# Shaping a minibinder against phosphopantetheine adenylyltransferase

The binder covered a surface of helices, strands and loops on phosphopantetheine adenylyltransferase from *Ruegeria pomeroyi*, where hydrophobic side chains lay among charged ones.

Target sequence: MRVALYPGTFDPITLGHVDIIRRAAALVDKLVIGVAINRDKGPLFTLEERVAMIEAECAALSAETGTEIVAHPFENLLIDCARDVGAQIIVRGLRAVADFEYEFQMVGMNRALDDSVETVFLMADARRQAIASKLVKEIARLGGDVSKFVPPRVNDALKERLGRA

Starting binder, 94 residues: MSDEEILEFAREIARGFRDPEIRREAEEIARERPGGKRVIVVPNDEPLEKLRKFLGQGKIVIVFSPSTSEEEAKEQIEVLLRKVREYRERERRR

This is the structural model for those sequences.
């Protein structure tokens, strides 16, 4: 049974994350979405809110793909989290070309080659609006429309939390 | 799966790139075996089900092309090849 772990803060989950989840689901029998608790970082959404957003996407994607997809909150070391959920594979996403350079020049590839678990690097489609959750939040705070970057549920939550009007 | 079967599969996957230079670079990456792992560079449009049988054995790293445009991807695949070779050079000095 192949199990993968896709870790992140998901504050909030974006369409870039959804694309990675859909593609990773094709590679494994079970995909665990590791939701970093990050108490010290002050995320915009509570853990419960982030898990709910993720679970809604997981349910739709599991129905679409036939793969078991579950959310798993964690705050221990990533490698220990992988062990806890029985994952042999860690999925890492690439959001943009600039992130590709960082991942392969700086730390990403060296960690994959030295890591005790397998790593899969997935890239969202280059022309899609795959932007970081931080940038989504910045645009929303300024009153910008982020509906093209996040699931509809997340868009509504951002308007409610950060709405200017 | 034997290492030779994995290497041959990496070469087969590389043929999914239309640019012959990219195919050659992806094959070179797969030949290097940095950290004892085969690095398989996958075209962005490759069907993912083919990769399942190689996963979970600790033998590979999968890297999907960073762009659907092969022109944009070429520079990044050149960077990847350079980094893989640098890693192998460090291994030889150990």
């Amino acid at each position: 049974m192949r199990v993968a772990l896709y870790p992140g803060t998901f504050d909030p989950i974006t369409l870039g994350h959804v694309d990675i989840i859909r593609r990773a689901a094709a590679l494994v029998d079970k995909l665990v979405i590791g939701v970093a608790i990050n108490r010290d970082k002050g995320p915009l959404f509570t853990l419960e809110e982030r898990v709910a957003m993720i679970e809604a996407e997981c349910a739709a994607l599991s129905a679409e793909t036939g793969t078991e997809i579950v959310a798993h909150p964690f705050e221990n070391l990533l490698i220990d989290c992988a062990r806890d959920v029985g994952a042999q594979i860690i999925v890492r996403g690439l959001r943009a070309v600039a992130d590709f350079e960082y991942e392969f020049q700086m730390v990403g590839m060296n960690r994959a080659l030295d890591d005790s678990v397998e790593t899969v690097f997935l890239m969202a489609d280059a022309r899609r609006q795959a932007i970081a959750s931080k940038l989504v939040k910045e645009i929303a705070r300024l009153g910008g429309d982020v509906s093209k970057f996040v699931p509809p549920r997340v868009n509504d939550a951002l308007k409610e939390r950060l709405g200017r009007a | 799966m034997s290492d030779e079967e994995i290497l041959e599969f990496a070469r087969e996957i590389a043929r999914g790139f239309r640019d012959p230079e990219i195919r050659r670079e992806a094959e070179e990456i797969a030949r290097e075996r940095p950290g004892g792992k085969r690095v398989i560079v996958v075209p962005n449009d490759e069907p993912l089900e083919k990769l399942r049988k190689f996963l979970g054995q600790g033998k590979i790293v999968i890297v999907f092309s960073p762009s659907t445009s092969e022109e944009e991807a070429k520079e990044q695949i050149e960077v990847l090849l350079r980094k893989v070779r640098e890693y192998r050079e460090r291994e030889r000095r150990r």

All structures and effects on binding were computed, not measured. Each design made substitutions in the binder, building on the best design so far, and was compared with it.

## 1. Isoleucine 62 to leucine

Ile62, in the binder's second strand, only grazed target Phe121. With leucine, the modelled interaction was essentially unchanged, and the substitution was dropped. Leu62 lay against target Phe100 and Met123, but these contacts brought no clear benefit.

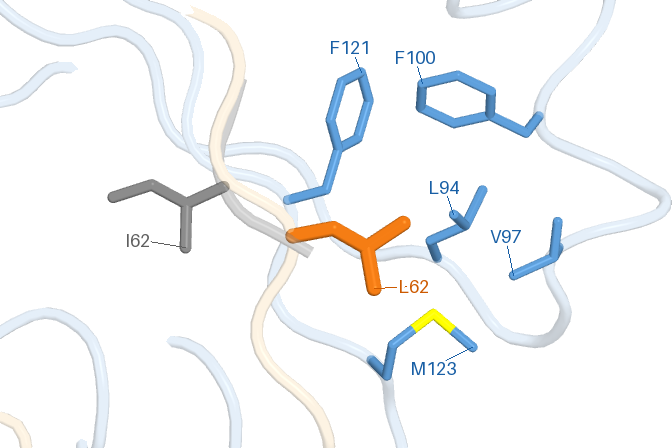
Isoleucine 62 to leucine near target Phe100, Phe121 and Met123, with the old side chain gray, the new one orange and target residues blue. Here and below, any dashes link polar atoms that lie close in one sampled model; the description keeps to bonds found in a majority of the models.

## 2. Glutamate 25 to lysine and glycine 35 to phenylalanine

Neither Glu25, in the binder's second helix, nor Gly35, in a loop, touched the target consistently. The modelled interaction got stronger, and both substitutions were kept.

Phe35 rested on target Phe104 and Gly108, and its backbone hydrogen-bonded to target Arg111. Lys25 made no lasting contact, so burial of the new ring seemed the likelier cause, although neither substitution was tested alone.

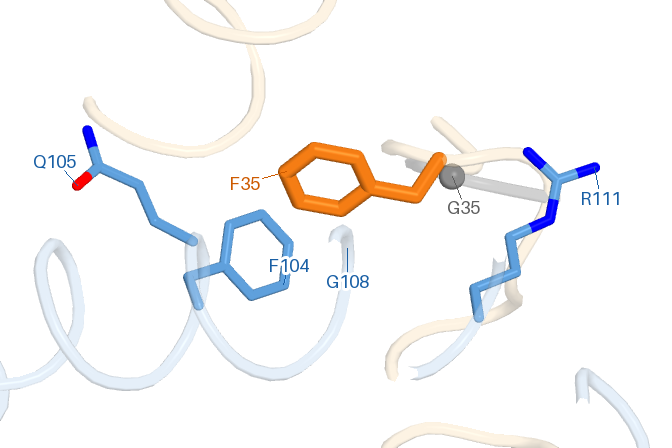
Glycine 35 to phenylalanine, with target Phe104, Gly108 and Arg111.

## 3. Valine 63 to isoleucine

Val63, in the second strand, paired backbone to backbone with target Phe121 and Met123 and touched target Leu122. Isoleucine made the modelled interaction far weaker, so valine stayed.

The binder sat differently, with Ile63 against target Leu94, Phe121 and Met123 and without those hydrogen bonds. The extra carbon may have been too much for the closely paired strands.

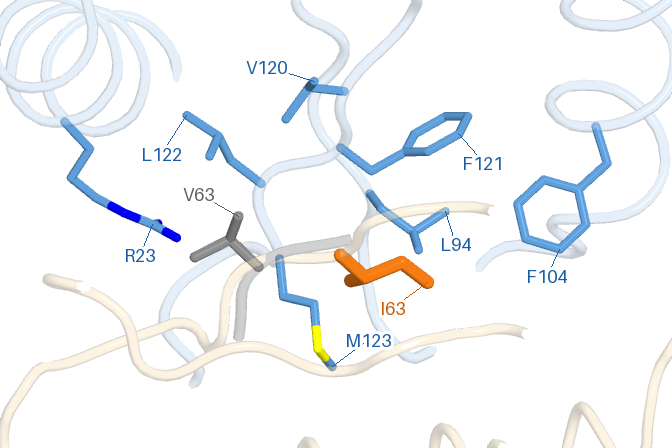
Valine 63 to isoleucine, with target Leu94, Phe121, Leu122 and Met123.

## 4. Arginine 52 to methionine

From the third helix, Arg52 formed a salt bridge with target Asp29, leaned on target Leu27 and hydrogen-bonded to the backbones of target Ala26 and Val28. Its own backbone bonded to the similarly charged target Arg2. The modelled interaction weakened sharply, and the design was discarded.

Met52 touched only target Arg2, and the binder shifted, taking its Leu51 and Leu55 off target Leu27. Arginine's polar bonds had probably anchored this helix.

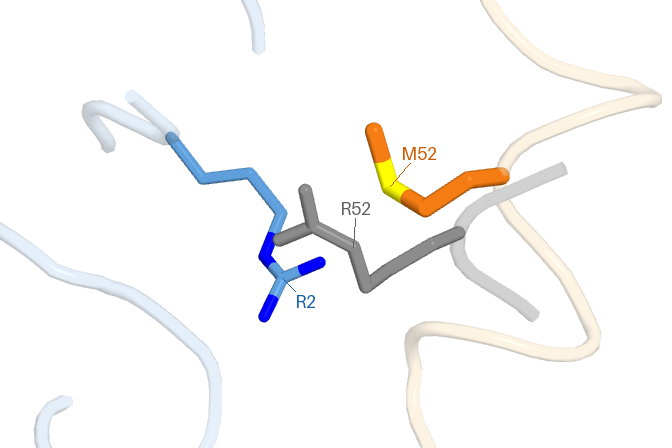
Arginine 52 to methionine, beside target Arg2.

## 5. Lysine 37 to glutamine, glutamine 76 to tyrosine and leucine 80 to alanine

Loop residue Lys37 touched target Arg111 and bonded to the backbone of target Asp115. In the fourth helix, Gln76 touched and hydrogen-bonded to target Val97, while Leu80 met target Val97 and Phe100. A stronger modelled interaction made this the best design so far.

Tyr76 nestled among target Leu94, Ala96, Val97, Phe100 and Met123, bonding to the target backbone at Ala96 and Val97. Ala80 met target Phe100 and Phe104, Gln37 remained on target Arg111, and binder Arg82 gained a salt bridge with target Glu101. Tyrosine plausibly filled a hydrophobic hollow while alanine made room, but their contributions were not separated.

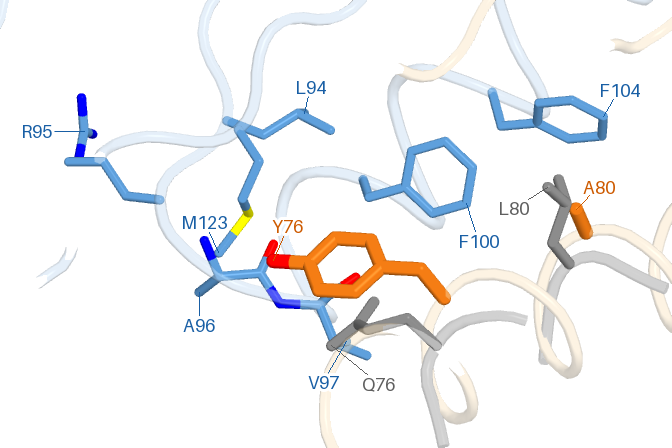
Glutamine 76 to tyrosine and leucine 80 to alanine, with target Leu94, Val97, Phe100 and Phe104.

## 6. Lysine 59 to valine

Lys59, in the second strand, held target Glu118 through packing, a salt bridge and a backbone hydrogen bond, and paired with target Thr119. Valine strengthened the modelled interaction and was carried forward.

Val59 retained only the bond from its backbone to target Glu118, so its own contacts did not explain the gain. Valine's preference for strands may have helped, as may added packing elsewhere, including binder Leu55 against target Ile89.

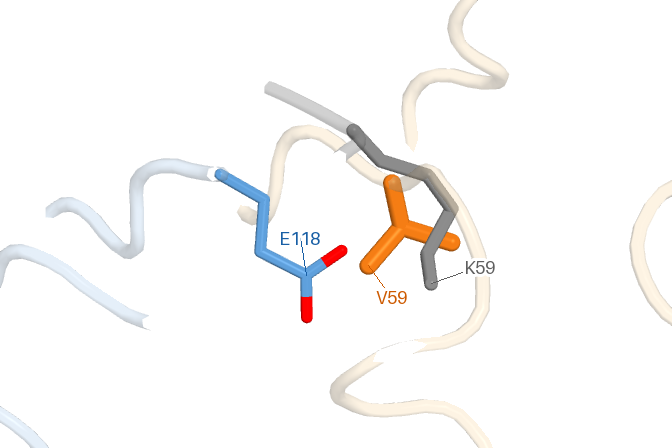
Lysine 59 to valine, beside target Glu118.

## 7. Phenylalanine 64 to leucine

Phe64, just beyond the second strand, rested on target Met123. The modelled interaction got weaker, and phenylalanine was retained. Leu64 merely brushed target Arg23 and Met123, and binder Ser65 left target Asp125, suggesting that the smaller side chain supported this loop less well.

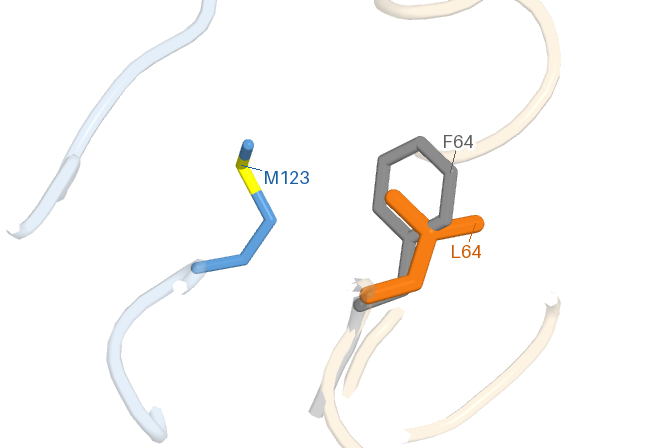
Phenylalanine 64 to leucine, beside target Met123.

## 8. Glutamate 75 to tyrosine

Glu75, in the fourth helix, lay against target Val97. The modelled interaction held about level, and tyrosine was not adopted. Tyr75 touched the same residue, so its ring apparently found little more to cover.

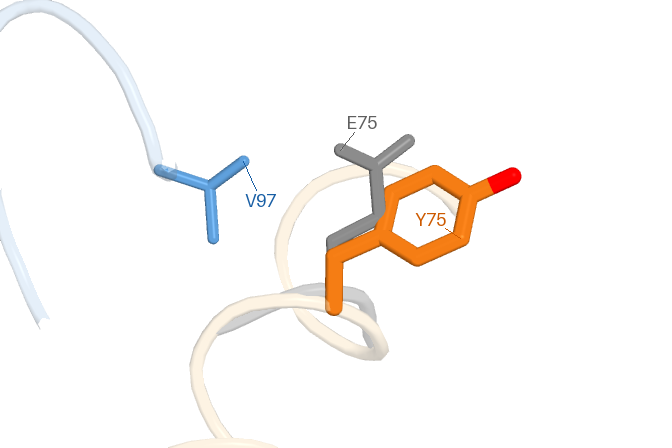
Glutamate 75 to tyrosine, beside target Val97.

## 9. Isoleucine 13 to leucine

Ile13, in the first helix, had no persistent partner on the target. Leucine left the modelled interaction much as it was and was set aside. It too stayed off the interface, which probably explained the neutral result.

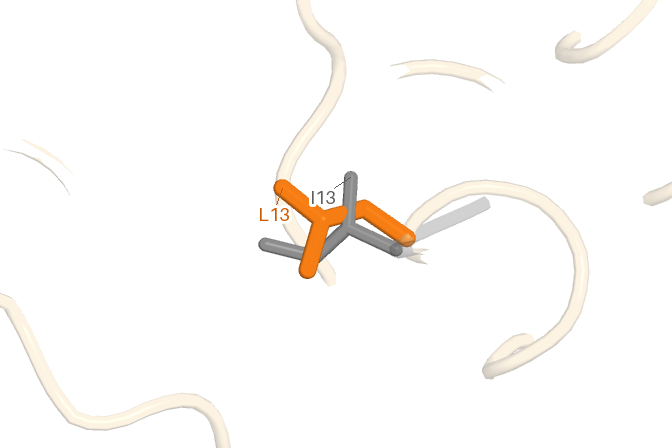
Isoleucine 13 to leucine, with no target residue near enough to show.

## 10. Glutamate 32 to glycine, valine 39 to isoleucine and valine 61 to leucine

Loop residue Glu32 and first-strand Val39 lacked stable target contacts. Val61, in the second strand, paired with the backbones of target Thr119 and Phe121 and touched target Val120. There was little change in the modelled interaction, and none of the substitutions was kept.

Leu61 preserved valine's contacts, and Gly32 made none. Ile39 reached target Phe104 as binder Ile60 lost it, perhaps an even trade.

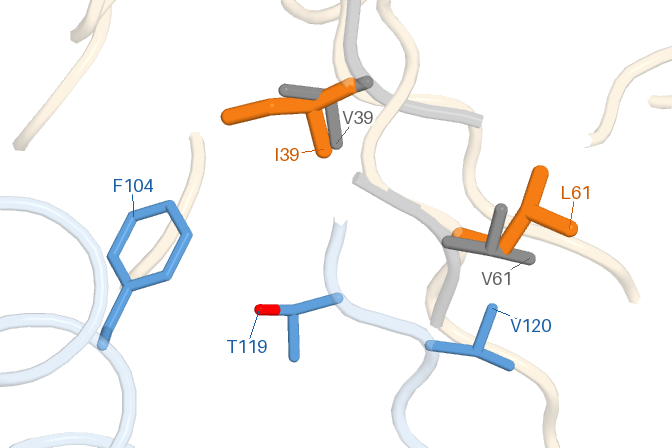
Valine 61 to leucine and valine 39 to isoleucine, with target Phe104, Thr119 and Val120.

## 11. Arginine 52 to leucine and valine 59 to tyrosine

Arg52 still bonded to target Arg2, Ala26, Val28 and Asp29, and the Val59 backbone to target Glu118. This design had a far weaker modelled interaction and was dropped.

Tyr59 kept its backbone bond. Leu52 still contacted target Arg2 and Leu27 but lost the salt bridge and side-chain hydrogen bonds. Given the methionine result, that loss was the likelier cause.

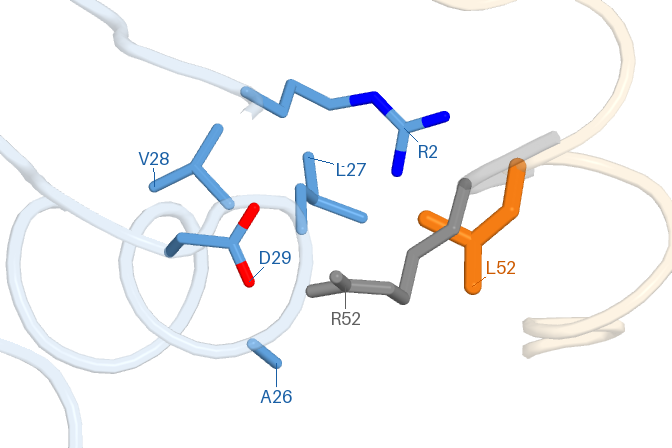
Arginine 52 to leucine, with target Arg2, Ala26, Leu27, Val28 and Asp29.

## 12. Glutamine 37 to methionine, tyrosine 76 to glutamine and lysine 83 to isoleucine

Gln37 touched target Arg111, Tyr76 occupied the hollow by target Phe100, and fourth-helix Lys83 lay on target Phe104. The modelled interaction became much weaker, so the best design so far stood.

Met37 stayed on target Arg111 and Ile83 met target Phe100 and Glu101, but Gln76 reached only target Val97. Losing tyrosine's packing and hydrogen bonds probably mattered most, though this was not isolated.

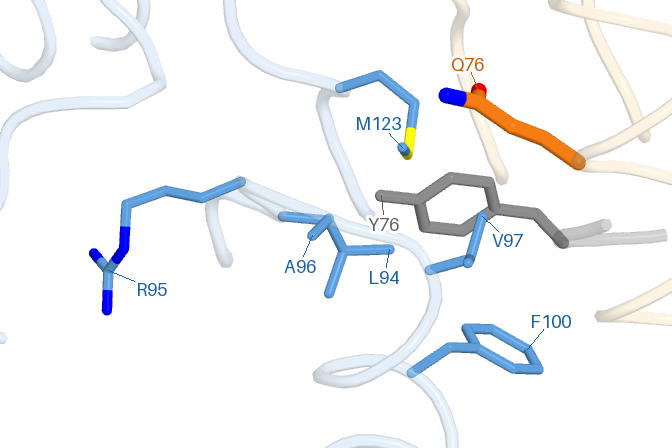
Tyrosine 76 to glutamine, with target Leu94, Val97, Phe100 and Met123.

## 13. Glutamine 37 to arginine and tyrosine 76 to phenylalanine

Gln37 lay on target Arg111, while Tyr76 combined ring packing with hydrogen bonds to target Ala96 and Val97. Together the substitutions weakened the modelled interaction, and neither was retained.

Phe76 kept most of the packing but, lacking a hydroxyl, lost those bonds. Arg37 bonded to the backbones of target Asp115 and Val117, yet brought positive charge near target Arg111. Binder Arg52 also lost its salt bridge. The lost bonds or the repulsion could have been responsible.

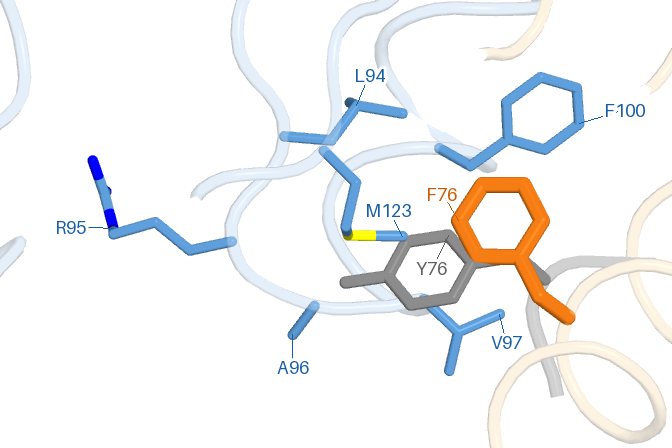
Tyrosine 76 to phenylalanine, with target Ala96, Val97 and Phe100.

## 14. Leucine 48 to aspartate and threonine 68 to valine

Leu48, in the third helix, leaned on target Arg23, and loop residue Thr68 skimmed target Met123. The modelled interaction came out weaker, and both substitutions were discarded.

Asp48 lay against target Leu27, while Val68 scarcely reached target Ala124. Placing a charge against a hydrophobic side chain was a plausible cost.

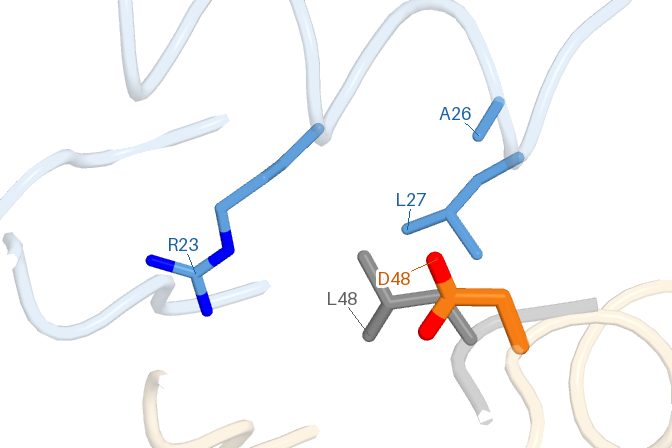
Leucine 48 to aspartate, with target Arg23, Ala26 and Leu27.

## What the predictions favored

Design 6 was the best overall, with a far stronger modelled interaction than the start and a confidently predicted interface. It carried Lys25, Phe35, Gln37, Val59, Tyr76 and Ala80.

Final sequence: MSDEEILEFAREIARGFRDPEIRRKAEEIARERPFGQRVIVVPNDEPLEKLRKFLGQGVIVIVFSPSTSEEEAKEYIEVALRKVREYRERERRR

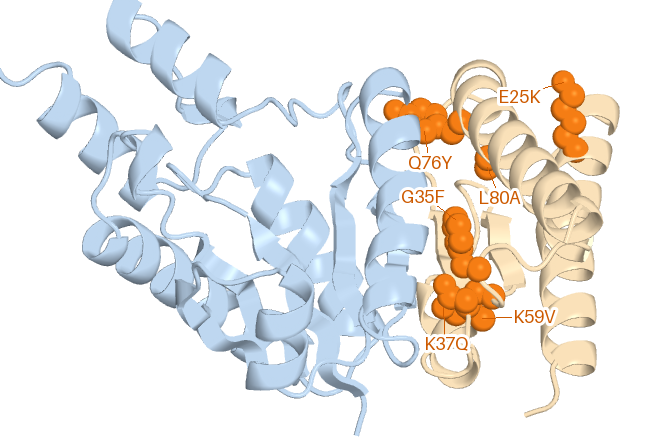
The final complex, with the target pale blue, the binder pale orange and side chains that differ from the start as orange spheres.

The predictions favored a binder strand paired with the target backbone from Thr119 to Met123, with valine at binder positions 59 and 63, and leucine tolerated at 61 and 62. Around it they favored Arg52 for target Asp29 and the nearby backbone, and Phe64 for target Met123. Combined substitutions also supported Phe35 against target Phe104, and Tyr76, offering both ring and hydroxyl, alongside a small Ala80.

They argued against isoleucine at binder position 63, hydrophobic replacements for Arg52 and leucine at 64. Less certainly, they disfavored removing tyrosine's hydroxyl at 76, arginine at 37 and a negative charge at 48.